# Reading a nanobody interface, edit by edit

The target was a polymerase nucleotidyl transferase domain-containing protein: METTDRIYSARAAYAALLESSLKRVVTVLSGLEGIKRISLVGSYARGRADLFTDLDILVVMDTDLSFIDRLRMLYPLLALPVDLDLLCYTPGELERMQDRPFIKHLRREEVVLYETSTS

The starting binder was a nanobody: EVQLVESGGGVVQPGGSLRLSCAASGSTLRNAVVAWYRQAPGKQRELVALINRHGSSDSADSVKGRFTISRVNAKDTVYLQMNSLRPEDTALYYCYMYRVGRSSYGTYWGQGTLVTVSS

The predicted pose of the binder on its target:
């Protein structure tokens, strides 16, 4: 009884941490030059949140940095109390990879959190 | 050559208010994510509040409702308004700027301004 109540309360507290962490991610990343889109993907985007759910974030940004250097830049900027997985592609990279199964999967589950109004 | 200069620290009684200012030389704050961090003796440096170039902000739970971060782009200055100060707010307060260019990125710290809350 007490153990069940503690698990339920812990899940609710962790869901609140995920939500506040998501706000922090959007606030920080949307302020960076070159950012075109920020999206939630993965388990949380599908509405599945449990005690160990990662935040999976797709970032689309104009940059000349390498794929690895983008992540080295972005991760230290986001000190979150939850686990975070980042993918960062340029618009051109996504267009070039649009037919790959992994990219198609990301696009199907993508929940856009921030997007510049451009054409 | 980029320097961040904080001002506005001082000694104040519990319940009092202070406004901290951060300005940059050799660069501008307009296109950056700017944050305030603080470090009390014997503790790790912690985020207090941040604001992006569009004016969206977020703050630590411990200061929500009491501290407000803002920017005035005409003055190229970021402020931290601290109200209802408590002894646990005593710390060295640092301005932090994160800037992203197309091929590079940089982080910058100020020297800090001391806030002491004591009766």
């Amino acid at each position: 009884m007490e153990t069940t109540d503690r698990i339920y309360s812990a899940r609710a507290a962790y869901a609140a941490l995920l939500e506040s962490s998501l706000k922090r991610v959007v606030t920080v990343l949307s302020g960076l030059e070159g950012i075109k889109r920020i999206s939630l993907v993965g388990s949380y985007a599908r509405g599945r949140a449990d005690l160990f759910t990662d935040l999976d974030i797709l970032v689309v940004m104009d940059t000349d940095l390498s794929f690895i250097d983008r992540l080295r830049m972005l991760y230290p900027l986001l000190a979150l109390p939850v686990d975070l997985d980042l993918l960062c592609y340029t618009p051109g990279e996504l267009e070039r990879m649009q037919d790959r199964p992994f990219i198609k999967h990301l696009r199907r589950e993508e929940v856009v959190l921030y997007e510049t109004s451009t054409s | 050559e980029v320097q961040l200069v904080e001002s506005g620290g001082g000694v104040v009684q519990p319940g009092g208010s202070l406004r901290l200012s951060c300005a940059a030389s050799g660069s501008t704050l307009r296109n950056a994510v700017v944050a305030w961090y603080r470090q009390a003796p014997g503790k790790q440096r912690e985020l207090v509040a941040l604001i992006n170039r569009h004016g969206s902000s977020d703050s630590a739970d411990s200061v929500k409702g009491r501290f407000t971060i803002s920017r005035v782009n005409a003055k190229d200055t970021v402020y931290l308004q601290m109200n209802s100060l408590r002894p646990e707010d005593t710390a060295l307060y640092y301005c932090y700027m994160y800037r992203v260019g197309r091929s590079s990125y940089g982080t910058y710290w100020g020297q800090g301004t001391l806030v002491t809350v004591s009766s």

The site included a target helix carrying K23, R24, T27, V28 and S30, followed by a loop from G31 to E33. Nearby lay the target's M73 and L77, also helical, and a loop running from D62 to L65. The nanobody met this surface mainly through two of its binding loops, CDR2 and CDR3.

Nothing here was measured: every structure and every outcome was a computed prediction. Residues are numbered sequentially along each chain, without an antibody numbering scheme.

## CDR2 at the end of the helix

The first step changed N to S at position 52. The asparagine had hydrogen-bonded to target S30 and the backbone of T27, while resting against G31. Computed binding went down sharply, and the variant could not be placed reliably on the target. Serine is also polar, but was probably too short to bridge both partners as the amide had.

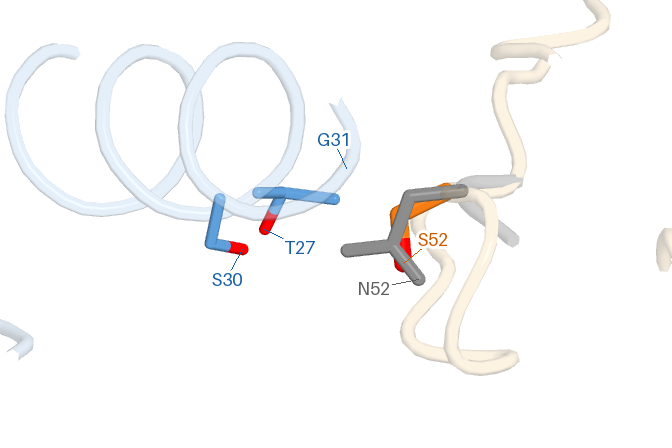
N to S at position 52, overlaid on the earlier pose, with the old side chain gray, the new one orange, and target T27, S30 and G31 blue. Only one of the repeated predictions is pictured each time, with dashes for its possible hydrogen bonds; the text counts only contacts that most of the models share.

Next came H to Y at position 54, where histidine had made a hydrogen bond to the backbone of target S30. The variant ranked lower than the starting design. Tyrosine lay against target G31 without that bond. Binder L47 and S59 picked up contacts with target R24, and binder R53 formed a salt bridge with target E33, but these apparently did not repay the loss.

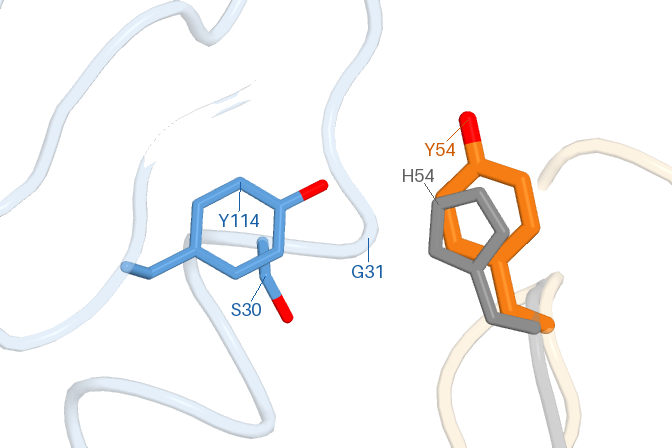
H to Y at position 54, beside target S30, G31 and Y114.

## The hydrophobic patch and its polar surroundings

In CDR3, Y to R at position 98 replaced a tyrosine that touched target L32, M73 and L77 and hydrogen-bonded to the M73 backbone. The result was a far poorer predicted binder, with no dependable model of the complex. Putting a charge among these nonpolar side chains was the likely problem.

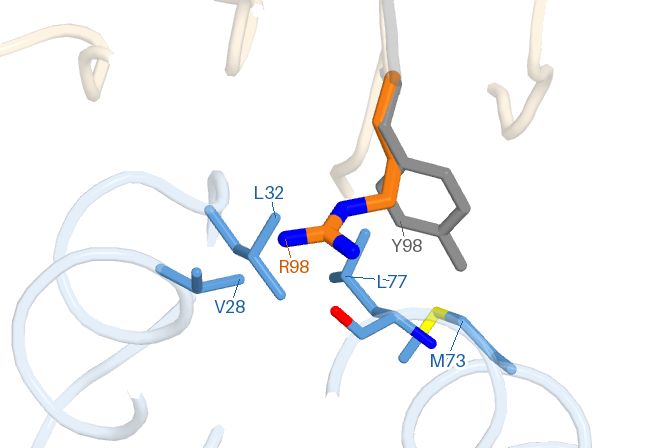
Y to R at position 98, overlaid on the earlier pose with target V28, L32, M73 and L77.

The edit D to N at position 58 altered a CDR2 residue that sat against target K23 and R24, forming a salt bridge with the latter. It scored far below the starting design, and its placement became uncertain. Asparagine has nearly the shape of aspartate but no charge, which suggested that attraction to this basic stretch mattered.

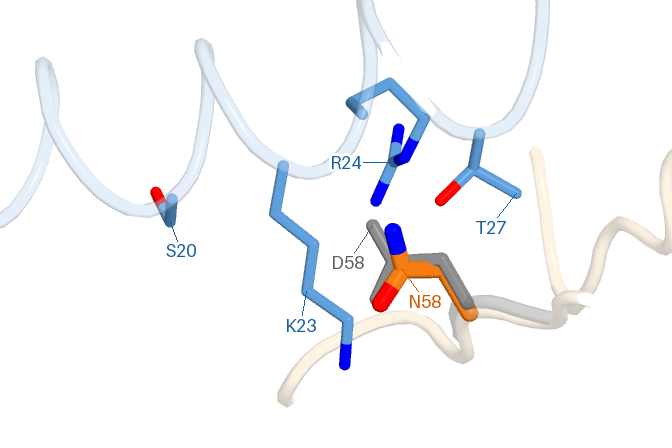
D to N at position 58, overlaid on the earlier pose with target S20, K23, R24 and T27.

Another CDR2 step, R to S at position 53, replaced an arginine that leaned on target G31. Computed binding went up, making this the running best. Serine hydrogen-bonded to the G31 backbone, and binder L47 gained contact with target R24. Glycine leaves its backbone accessible, so a short polar side chain may have suited the spot better than a long, flexible one.

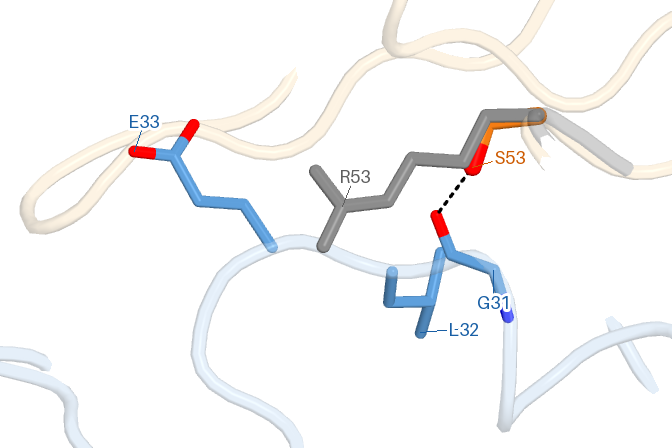
R to S at position 53, next to target G31, L32 and E33.

## CDR3 between the patch and the acidic loop

With S53 carried forward, the next edit was S to R at position 104, where serine only grazed target L65. The variant was inferior by the score. Arginine likewise did little more than brush L65, so the contacts did not explain the decline.

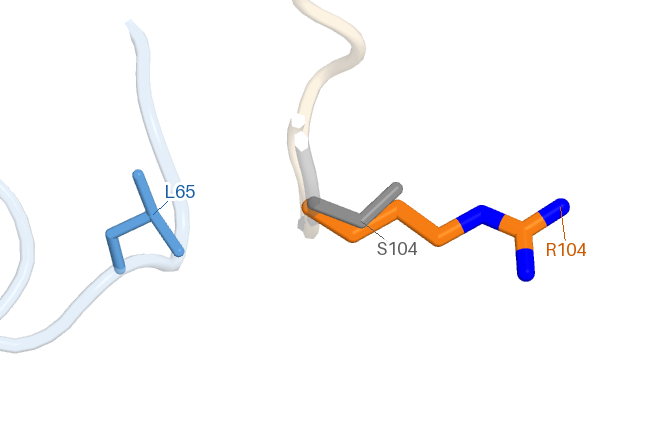
S to R at position 104, near target L65.

The valine replaced in V to S at position 100 had nestled against target L32 and M73. This design ranked far lower than the running best and yielded no trustworthy bound arrangement. A small polar side chain presumably left the hydrophobic patch poorly covered.

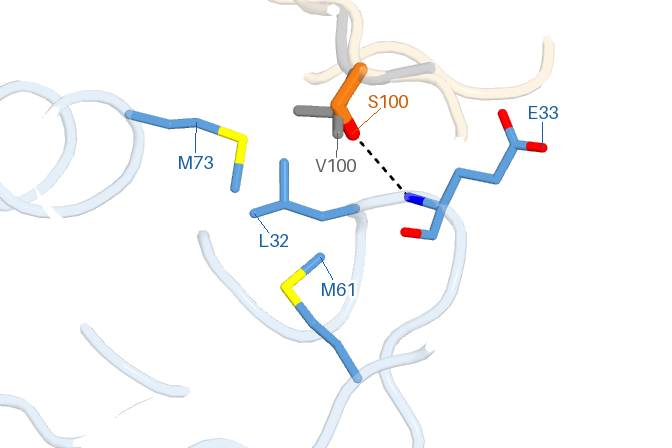
V to S at position 100, with target L32, E33, M61 and M73.

Then came R to F at position 102. Arginine had lain against target D64 and formed a salt bridge with it, while its backbone hydrogen-bonded to T63 and D64. Computed binding went down. Phenylalanine kept the backbone bonds and touched target D62, T63 and D64, but the salt bridge disappeared, and binder Y98 lost contact with target L32. The acidic loop seemed to favor a positive charge over a ring.

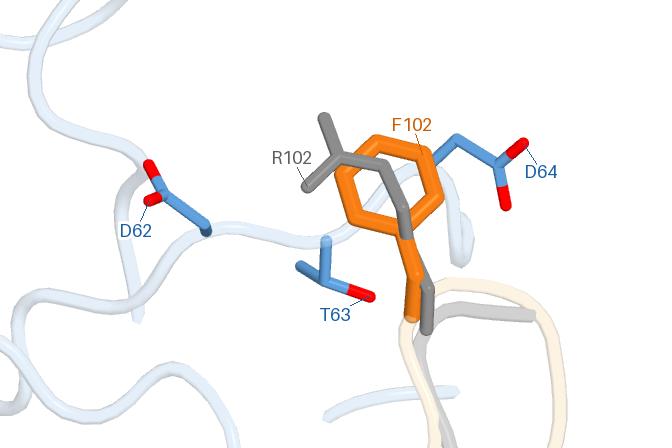
R to F at position 102, alongside target D62, T63 and D64.

The following step tried S to P at position 104, again replacing the serine at the fringe of target L65. It scored far below the running best, with no convincing pose. Since serine had made so little contact, the cause may have lain within CDR3, where proline would restrict the backbone and remove an amide hydrogen.

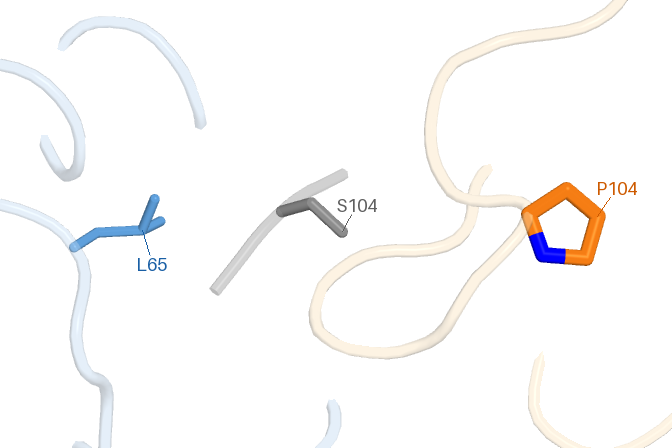
S to P at position 104, overlaid on the earlier pose near target L65.

One residue along, Y to P at position 105 removed a ring that rested on target L65 and M73. The variant was a much poorer predicted binder, and its position on the target was unresolved. Lost packing, a distorted loop or both could have been responsible.

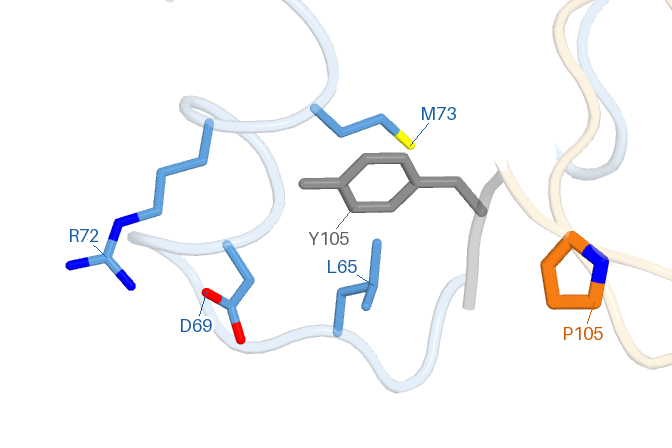
Y to P at position 105, overlaid on the earlier pose with target L65, D69, R72 and M73.

## CDR1 and CDR3 around target V28 and L32

In CDR1, V to L at position 33 lengthened a side chain that scarcely reached target V28 and L32. It ranked higher and joined S53 in the running best. Leucine settled against V28, although contacts were lost between binder L47 and target R24, and between binder Y98 and target L32. Its extra reach probably filled a gap beside the helix.

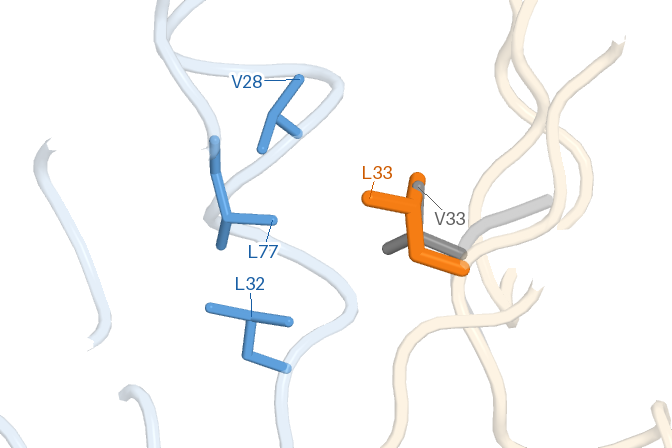
V to L at position 33, facing target V28, L32 and L77.

The next step, L to I at position 33, rearranged the branching of the residue now touching target V28. Computed binding went down, so leucine stayed. Isoleucine contacted both V28 and L32, but binder L50 no longer rested on target T27, nor binder D58 on target K23. Branching close to the backbone, which isoleucine shares with valine, may have fitted less well here.

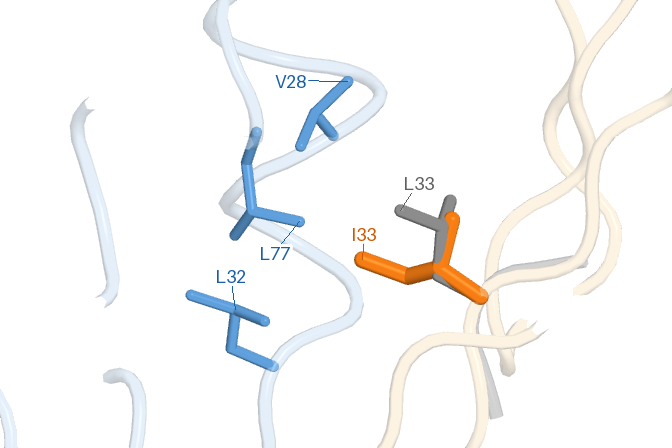
L to I at position 33, facing target V28, L32 and L77.

Back in CDR3, Y to F at position 98 removed the hydroxyl from a tyrosine that still touched target M73 and L77 and hydrogen-bonded to the M73 backbone. The variant was superior by the score and became the running best. Phenylalanine gave up the bond but contacted target L32, M73 and L77, while binder V100 reached target M61. A wholly nonpolar ring apparently suited the patch well enough to outweigh the missing bond.

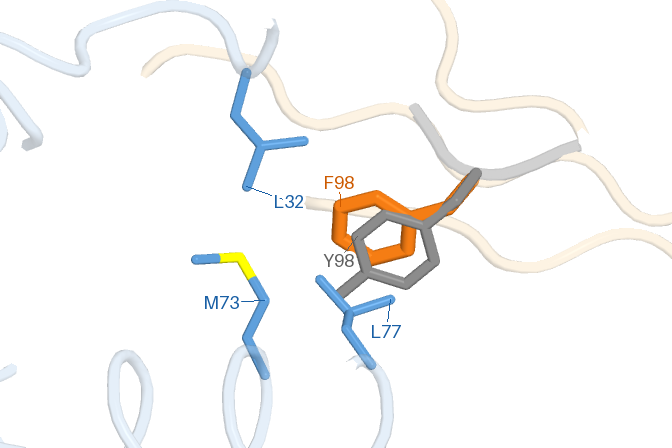
Y to F at position 98, among target L32, M73 and L77.

## The rim and center of the interface

The edit S to T at position 103 added a methyl group to a residue that by now only skimmed target D64 and L65. The design ranked about level with the running best, and the edit was not kept. Threonine remained just as peripheral, which probably explained the lack of change.

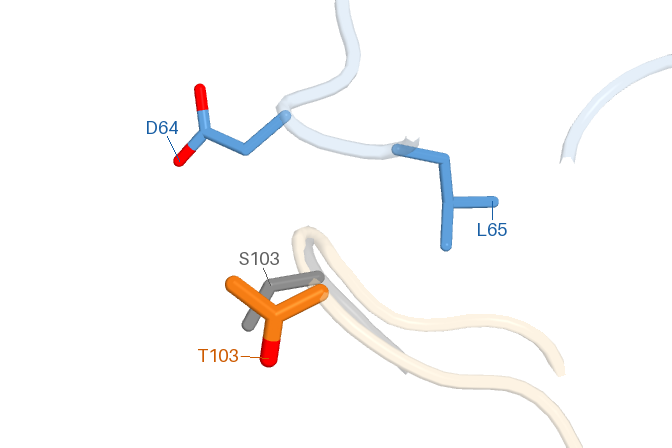
S to T at position 103, near target D64 and L65.

In CDR2, S to D at position 56 put a charge where serine had made only glancing contact with target T27. Computed binding was essentially unchanged, and serine stayed. Aspartate merely brushed target T27 and S30, seemingly finding no partner for its charge.

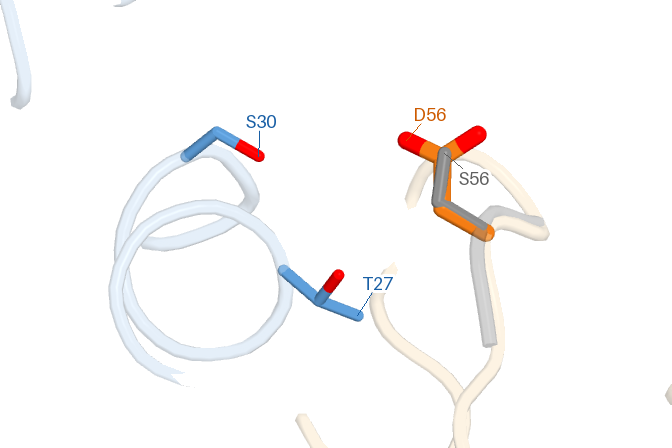
S to D at position 56, near target T27 and S30.

With F to D at position 98, a short acid replaced the ring lying against target L32, M73 and L77. The variant scored far below the running best and had no reliable placement. As with arginine here, the likely cost was losing aromatic packing while bringing a charge into a hydrophobic patch.

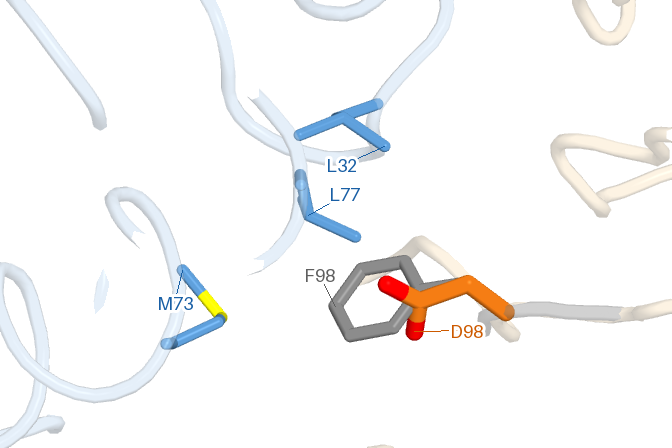
F to D at position 98, overlaid on the earlier pose with target L32, M73 and L77.

## The whole interface

The overall best design combined V to L at position 33, R to S at position 53 and Y to F at position 98. It ranked far higher than the start, and its interface was predicted with confidence.

Its sequence was: EVQLVESGGGVVQPGGSLRLSCAASGSTLRNALVAWYRQAPGKQRELVALINSHGSSDSADSVKGRFTISRVNAKDTVYLQMNSLRPEDTALYYCYMFRVGRSSYGTYWGQGTLVTVSS

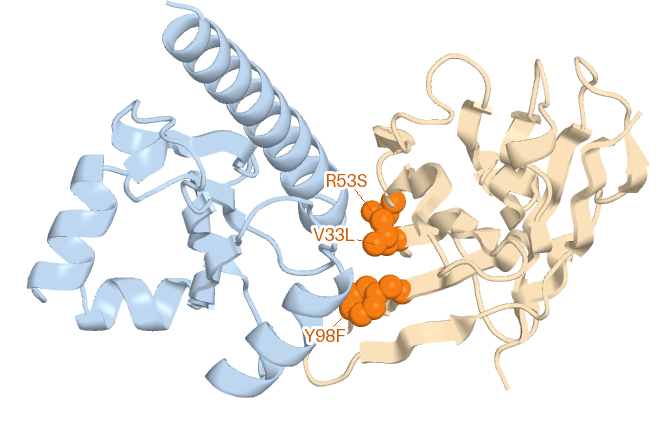
The final complex, with the target pale blue, the binder pale orange and the side chains that differ from the start shown as orange spheres.

The predictions favored nonpolar cover for the target's V28, L32, M73 and L77. On the binder, that meant leucine at 33, phenylalanine at 98 and valine at 100, with Y105 extending the cover to target L65. Binder L50 also lay against the helix, though it was never edited.

Around that center, the predictions favored closely matched polar partners. Binder N52 bonded to target T27 and S30, and a small serine at 53 reached the backbone of target G31, while histidine was preferred to tyrosine at 54. A negative charge at binder position 58 paired with target K23 and R24, and a positive one at 102 paired with target D62 and D64.

Binder positions 56 and 103 tolerated the edits tried, without gain. The predictions argued against a charge of either sign at 98, serine at 52 or 100, loss of the charge at 58 or 102, arginine at 104, and proline at 104 or 105.